The binder covers a largely hydrophobic surface of an SCP2 domain-containing protein from Halobacteriales, where helices and strands present leucine, isoleucine, valine and phenylalanine side chains alongside a few charged ones. The binder is a helical minibinder of 90 residues. All structures and binding outcomes described here are computed, not measured.

Target sequence: MTDESAGRPADRSSTQDHEPMETRLLSLAERGRRTDGLVREHPEVLTAVVDGLLQIDTAVFVGEHPEAADQLLELLWDGLRIAAVEADLDGLSSRVTVSFVADDCSLAGHLDIDGDAGTITGGTDQAADSDVIISAPADVLVGLLAGDLDPKLGFMRGRFTIDGSTETAMALVPVLDDLSEQLPV

Starting binder sequence: SPGGLGAVLVDLFYFIVIALLLRDVAPGEEEEALEALERAYERLEREREEADEDEDEEERENREQLMMRIRMKMESVRRRMEERRRRRRR

Predicted starting complex, target first:
Amino acid sequence: MTDESAGRPADRSSTQDHEPMETRLLSLAERGRRTDGLVREHPEVLTAVVDGLLQIDTAVFVGEHPEAADQLLELLWDGLRIAAVEADLDGLSSRVTVSFVADDCSLAGHLDIDGDAGTITGGTDQAADSDVIISAPADVLVGLLAGDLDPKLGFMRGRFTIDGSTETAMALVPVLDDLSEQLPV
Amino acid sequence: SPGGLGAVLVDLFYFIVIALLLRDVAPGEEEEALEALERAYERLEREREEADEDEDEEERENREQLMMRIRMKMESVRRRMEERRRRRRR
């Protein structure tokens, strides 16, 4: 019964056998809410979140499911936190907070990179005292986080904006050097 | 994997540093800014050397354009430092 005509020639049919991506994302968010350590035990969840968000209108999803969107962002931040712990980052003299803020929906988040403690933590709102704020449509922010949008291209085309200072840029360099040497590729 | 997400964010954050330094370099921070710009330039050189021959032409062109802007910015910063040094010797 593995009929090729049922799968490939009928792919344009409305009877295709894959779930709407919105439903898959909602299911992932619910798993994340109920399961401590989901990303640690199932790192493939991160790929599923990123790939799913790339396939939908993210701003619409956030508008309809803001709590699920926040939970999905928490899963991404959990992945970074785990990577930082596993890398066993030594303390640095710098601490930087970066916020990501959508300009077309309520999606927002932040990362707190504490070089002294060797930790990366995150949250689901713009941080009150951000050193850097990146603003863009939600789809652009997802593309940047997923590695789907080349930041050089996005910047040259004005697809996102960055608010921060030269002082903040200087503080970021030693933290990023340490992270790039210690995080797995 | 969590490491893959980390690498993407490190690349994004390095680009954030470049973007901020291309806009402005505060007086008195020129030497540190030059060092950061030089590291950014060297990182882009390694990216170019490691790029597959199948690399998208637009991606290659954007990298080359960014490297040129960094080089021009470094030269501008160096000129500013030389002018300030000359004025102090009056």

Each step mutates the parent, meaning the best binder so far.

## Step 1: Asn62Ala

Asn62, in binder helix 3, rests against target Leu153. Does the Asn62Ala variant hold the target more tightly?

Result: Yes, according to the prediction, and it becomes the parent. Ala62 contacts target Lys152 and Met156 as well as Leu153. A small methyl group probably suits the nonpolar parts of these side chains better than a polar amide does.

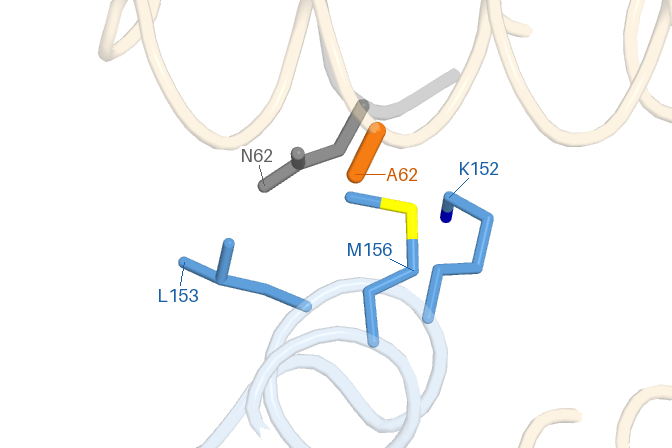
Asn62Ala, with the old side chain in gray, the new one in orange, and target Lys152, Leu153 and Met156 in blue. These views use one predicted model apiece and draw its polar contacts as dashes; some don't hold up in repeat predictions, and the text doesn't count them.

## Step 2: Ser1Ile/Arg23Gly

Binder Ser1 grazes target Pro43, Leu46 and Thr47, while Arg23, in binder helix 1, hydrogen-bonds to the target backbone at Ile162 and Gly164. What would you anticipate from Ser1Ile/Arg23Gly?

Result: Essentially no change in predicted binding, so the parent stays. Ile1 only brushes target Pro43, and Gly23 hardly reaches target Thr166. The lost hydrogen bonds seem dispensable, although the mutations could offset each other.

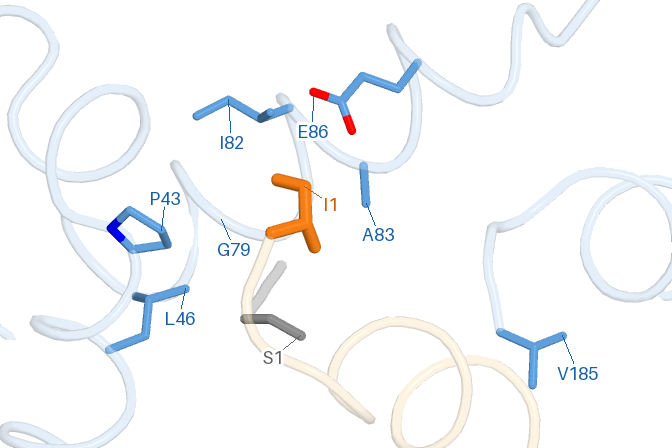
Ser1Ile, shown with target residues including Pro43, Leu46 and Gly79.

## Step 3: Gly3Asn/Ala62Asn

Gly3, early in binder helix 1, skims target Pro184, and binder Ala62 meets target Lys152, Leu153 and Met156. Is there any binding benefit from Gly3Asn/Ala62Asn?

Result: None. The pair is a predicted liability and is dropped. Asn3 lightly touches target Val185, and Asn62 keeps only target Met156. Undoing step 1 plausibly explains the decline, but Gly3Asn may contribute.

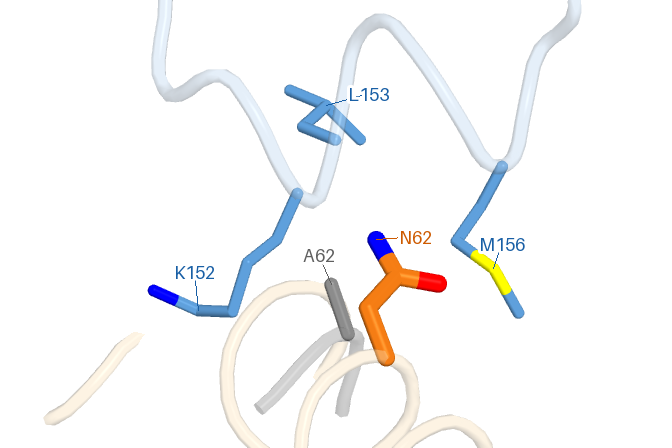
Ala62Asn beside target Lys152, Leu153 and Met156.

## Step 4: Pro2Val

Pro2 begins binder helix 1, against target Pro43, Leu46 and Gly79. Would Pro2Val be worth keeping?

Result: Not especially; modelled binding barely changes, and the parent stays. Val2 retains target Leu46 and Gly79, while the backbone of binder Ser1 gains a hydrogen bond to target Thr47. One compact nonpolar residue apparently substitutes for another.

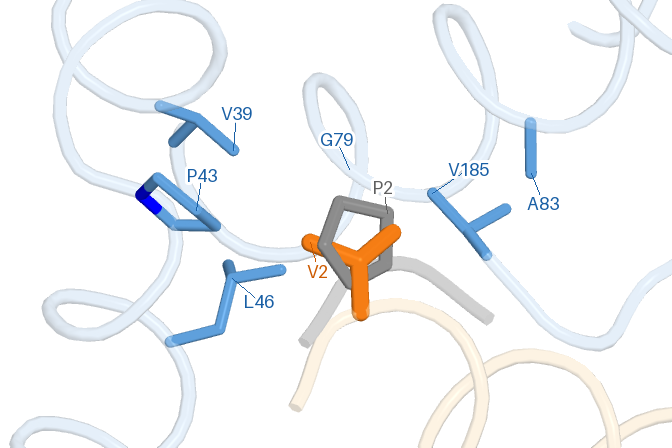
Pro2Val with nearby target residues, including Pro43, Leu46 and Gly79.

## Step 5: Val10His/Phe15Tyr

In binder helix 1, Val10 touches target Leu179 and Ser180, and Phe15 sits among target Pro151, Lys152, Phe155, Phe160 and Ile162. Does Val10His/Phe15Tyr weaken binding?

Result: No, computed binding looks unaffected, and the parent stays. His10 keeps valine's partners and adds packing and a hydrogen bond to the backbone at target Leu176. Tyr15 retains only target Pro151 and Lys152, and binder Tyr14 loses its contacts with target Leu176 and Asp177. Gains and losses may cancel.

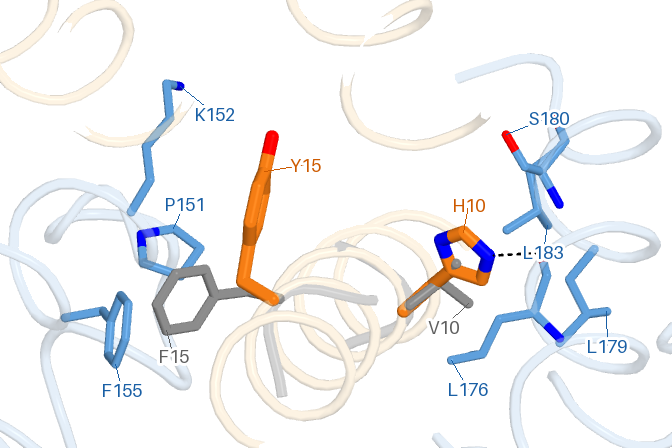
Val10His/Phe15Tyr with target Pro151, Lys152, Phe155, Leu176, Leu179 and Ser180.

## Step 6: Phe13Leu/Val17Met

Midway along binder helix 1, Phe13 contacts target Val98, Phe100, Ile113 and Leu176. A turn later, binder Val17 meets target Ala169, Leu172 and Val173. Does Phe13Leu/Val17Met damage binding?

Result: It doesn't; predicted binding improves, and this variant becomes the parent. Leu13 gives up target Val98 and Phe100 but gains Leu172, while Met17 adds target Leu176 to valine's contacts. The flexible pair may fit this target helix more snugly, though neither mutation can be credited alone.

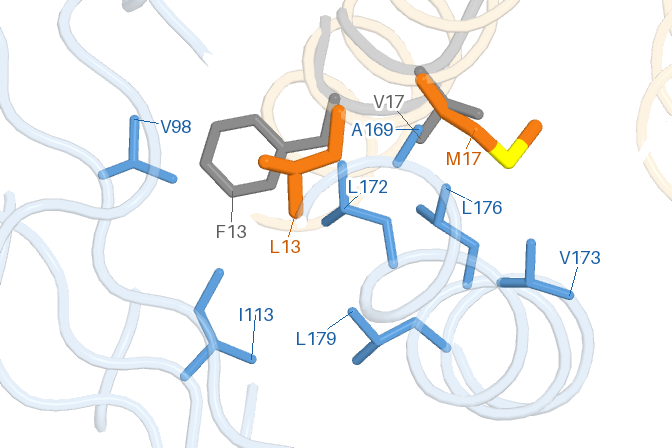
Phe13Leu/Val17Met with target Val98, Ile113, Ala169, Leu172, Val173 and Leu176.

## Step 7: Gln65Ile

Gln65, in binder helix 3, leans on target Met156. Does the Gln65Ile variant grip more tightly?

Result: Seemingly not; its modelled grip stays similar, and the mutation is set aside. Ile65 touches the same methionine, so the extra hydrophobicity appears to find no new partner.

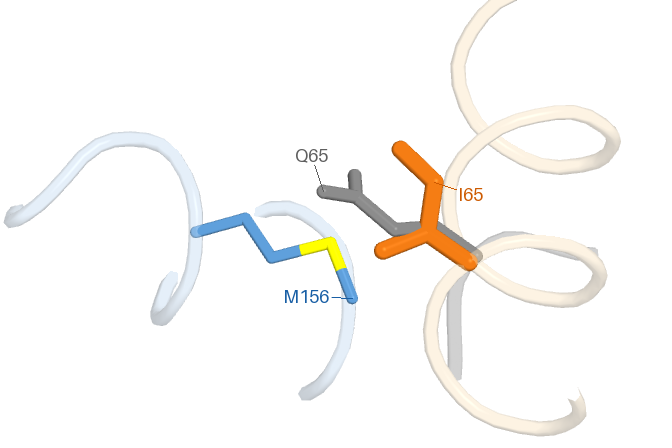
Gln65Ile next to target Met156.

## Step 8: Ala19Leu

Ala19, in binder helix 1, has only marginal contact with target Ile162. If you tried Ala19Leu, what outcome would you expect?

Result: Essentially no predicted change, so alanine stays. Leu19 reaches target Phe155, while binder Glu47 now lies near the like-charged target Asp150. The added packing may be too minor to matter, or offset by repulsion.

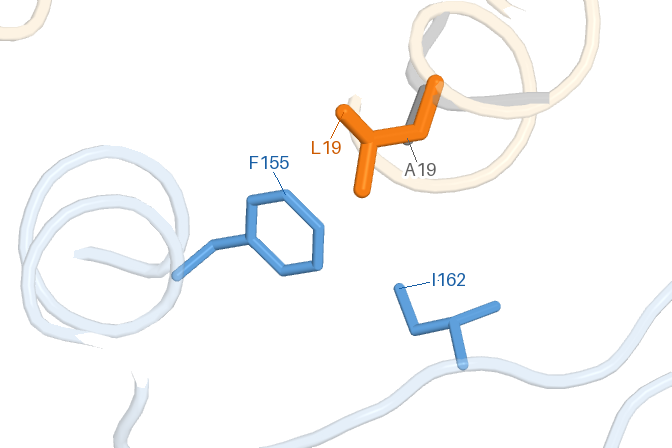
Ala19Leu with target Phe155 and Ile162.

## Step 9: Val8Ala

Val8, in binder helix 1, lies against target Leu145, Ala146 and Gly147, where a helix ends. Does Val8Ala bring any binding benefit?

Result: No benefit and no harm are predicted, and valine stays. Ala8 only skims this patch, while binder Leu12 gains contact with target Leu144. Valine's bulk seems unnecessary here.

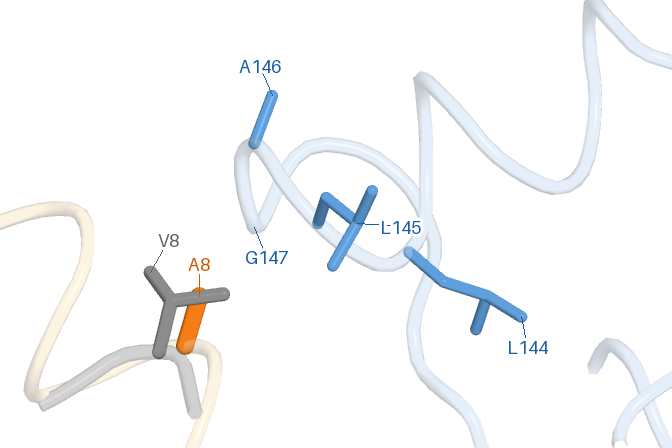
Val8Ala beside target Leu144, Leu145, Ala146 and Gly147.

## Step 10: Glu58Phe

Glu58, in binder helix 3, touches target Leu153 and forms a salt bridge with target Arg157. Would Glu58Phe be worth adopting?

Result: Not especially; computed binding barely moves, and the parent stays. Phe58 keeps the leucine contact but cannot form the salt bridge. That bridge may be worth little, or the ring's packing may compensate.

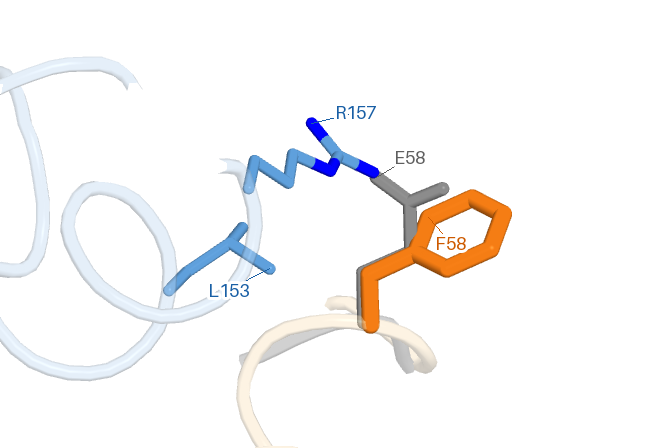
Glu58Phe with target Leu153 and Arg157.

## Step 11: Met17Val/Gln65Phe

Binder Met17 nestles against target Ala169, Leu172, Val173 and Leu176, and binder Gln65 touches target Met156. Does Met17Val/Gln65Phe weaken binding?

Result: Yes, it is predicted to, and the pair is dropped. Val17 loses target Val173 and Leu176, binder Leu20 loses target Thr168, and Phe65 still meets target Met156. The shorter reach at position 17 is a plausible cause, but a penalty from phenylalanine cannot be excluded.

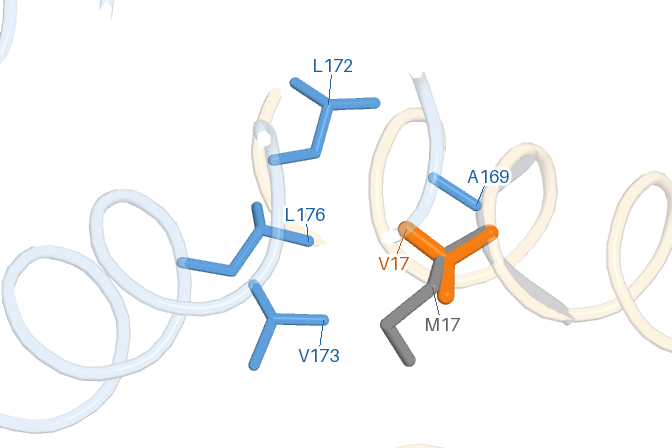
Met17Val with target Ala169, Leu172, Val173 and Leu176.

## Step 12: Ala7Met

Ala7, in binder helix 1, just brushes target Pro184. Does Ala7Met damage binding?

Result: It doesn't; modelled binding is stable, and the parent stays. Met7 settles against that proline, but a contact so near the target's chain end probably adds little.

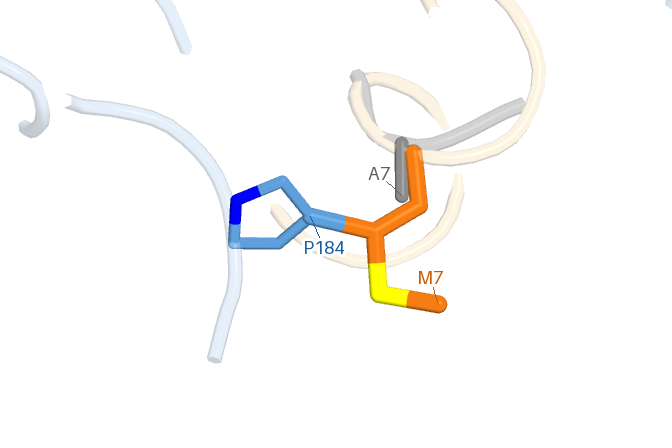
Ala7Met next to target Pro184.

## Step 13: Gln65Ala

The parent's Gln65 still rests on target Met156. Does the Gln65Ala variant hold on more tightly?

Result: Seemingly not; its predicted grip is similar, and glutamine stays. Even alanine reaches the methionine, which together with step 7 suggests that this contact demands no particular size or polarity.

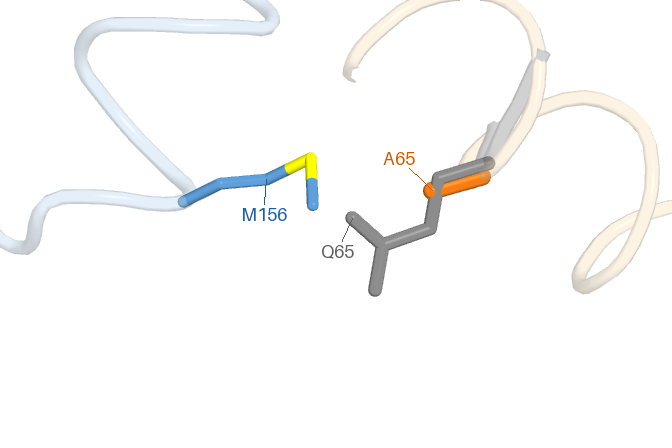
Gln65Ala beside target Met156.

## Step 14: Ala62Asp

In the current parent, Ala62 sits against target Lys152 and Leu153. What would you anticipate from Ala62Asp?

Result: A decline in predicted binding, so alanine stays. Asp62 touches target Leu153 and Met156 and forms a salt bridge with target Arg157. However, binder Glu58 loses its own bridge to that arginine and its contact with target Leu153. The new bridge thus replaces an existing one, probably at the cost of partly burying a charge.

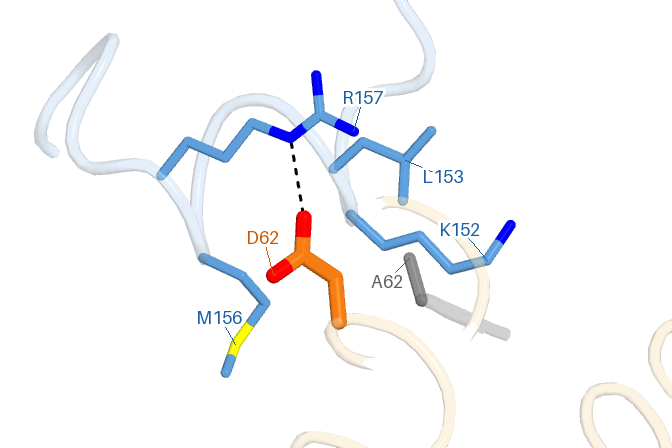
Ala62Asp with target Lys152, Leu153, Met156 and Arg157.

## Step 15: Glu32Ile

Glu32, in binder helix 2, makes glancing contact with target Met170. Is there any binding benefit from Glu32Ile?

Result: The prediction shows neither benefit nor harm, and the parent stays. Ile32 packs against the methionine, perhaps too peripherally to matter.

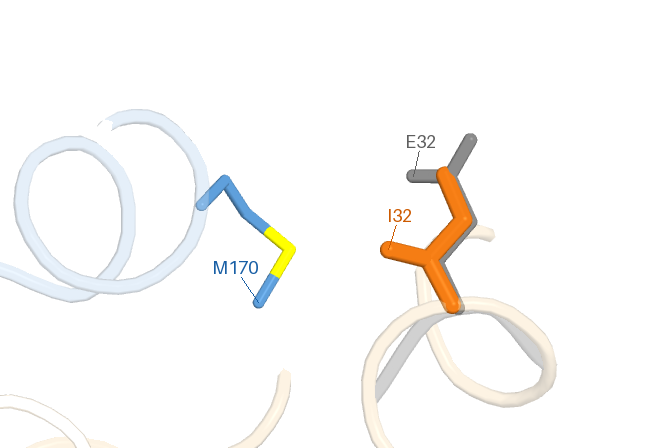
Glu32Ile next to target Met170.

## Step 16: Glu47Gln

Glu47, in binder helix 2, forms a salt bridge with target Lys152. Would Glu47Gln be worth keeping?

Result: Not especially; computed binding barely changes, and glutamate stays. Neutral Gln47 scarcely touches the lysine. The bridge seems to contribute little, as is common when water competes for charged groups.

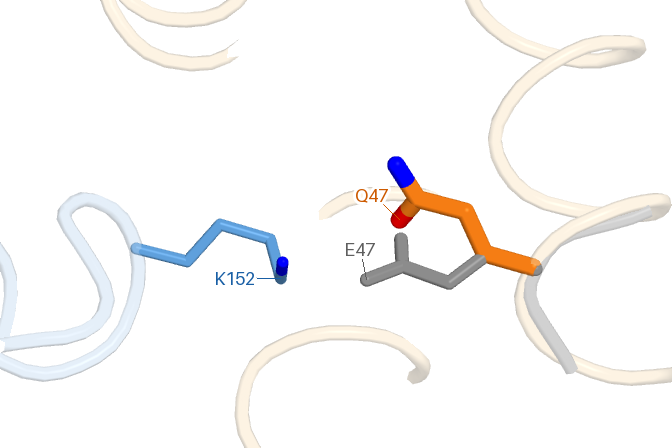
Glu47Gln beside target Lys152.

## The best design and what the target wants

The best design is the parent from step 6, carrying Phe13Leu/Val17Met/Asn62Ala. It is predicted to bind far better than the starting design, and its interface is modelled with confidence.

Final binder sequence: SPGGLGAVLVDLLYFIMIALLLRDVAPGEEEEALEALERAYERLEREREEADEDEDEEEREAREQLMMRIRMKMESVRRRMEERRRRRRR

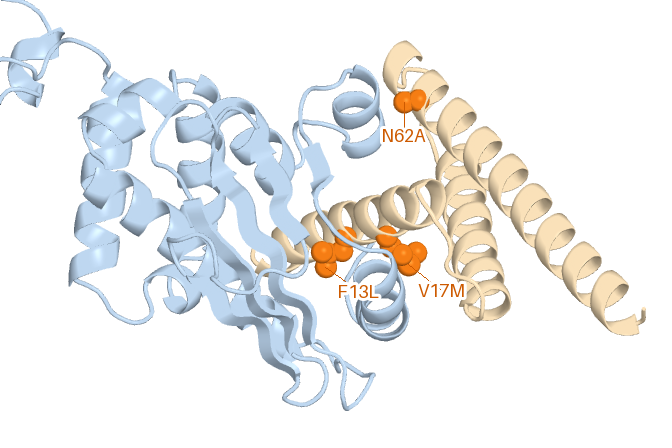
The whole final complex, with the target in pale blue, the binder in pale orange and the Phe13Leu/Val17Met/Asn62Ala side chains as orange spheres.

The predictions favor a hydrophobic helix 1 as the main binding element. Binder Leu13 and Met17 are preferred as a pair against the target helix bearing Leu172 and Leu176. Binder Leu5, Leu9, Leu12, Ile16 and Leu20 supply further nonpolar packing, although no step tests them, and aromatic Phe15 lies against target Phe155 and Phe160. In helix 3, the predictions favor small, nonpolar alanine at binder position 62, facing target Lys152 and Leu153.

Larger hydrophobic residues at binder positions 7, 19 and 32 bring no predicted gain, and the salt bridges from binder Glu47 and Glu58 each appear replaceable. The changes to avoid, by these predictions, are asparagine or aspartate at position 62, even when a salt bridge results, and shortening Met17 to valine together with phenylalanine at position 65.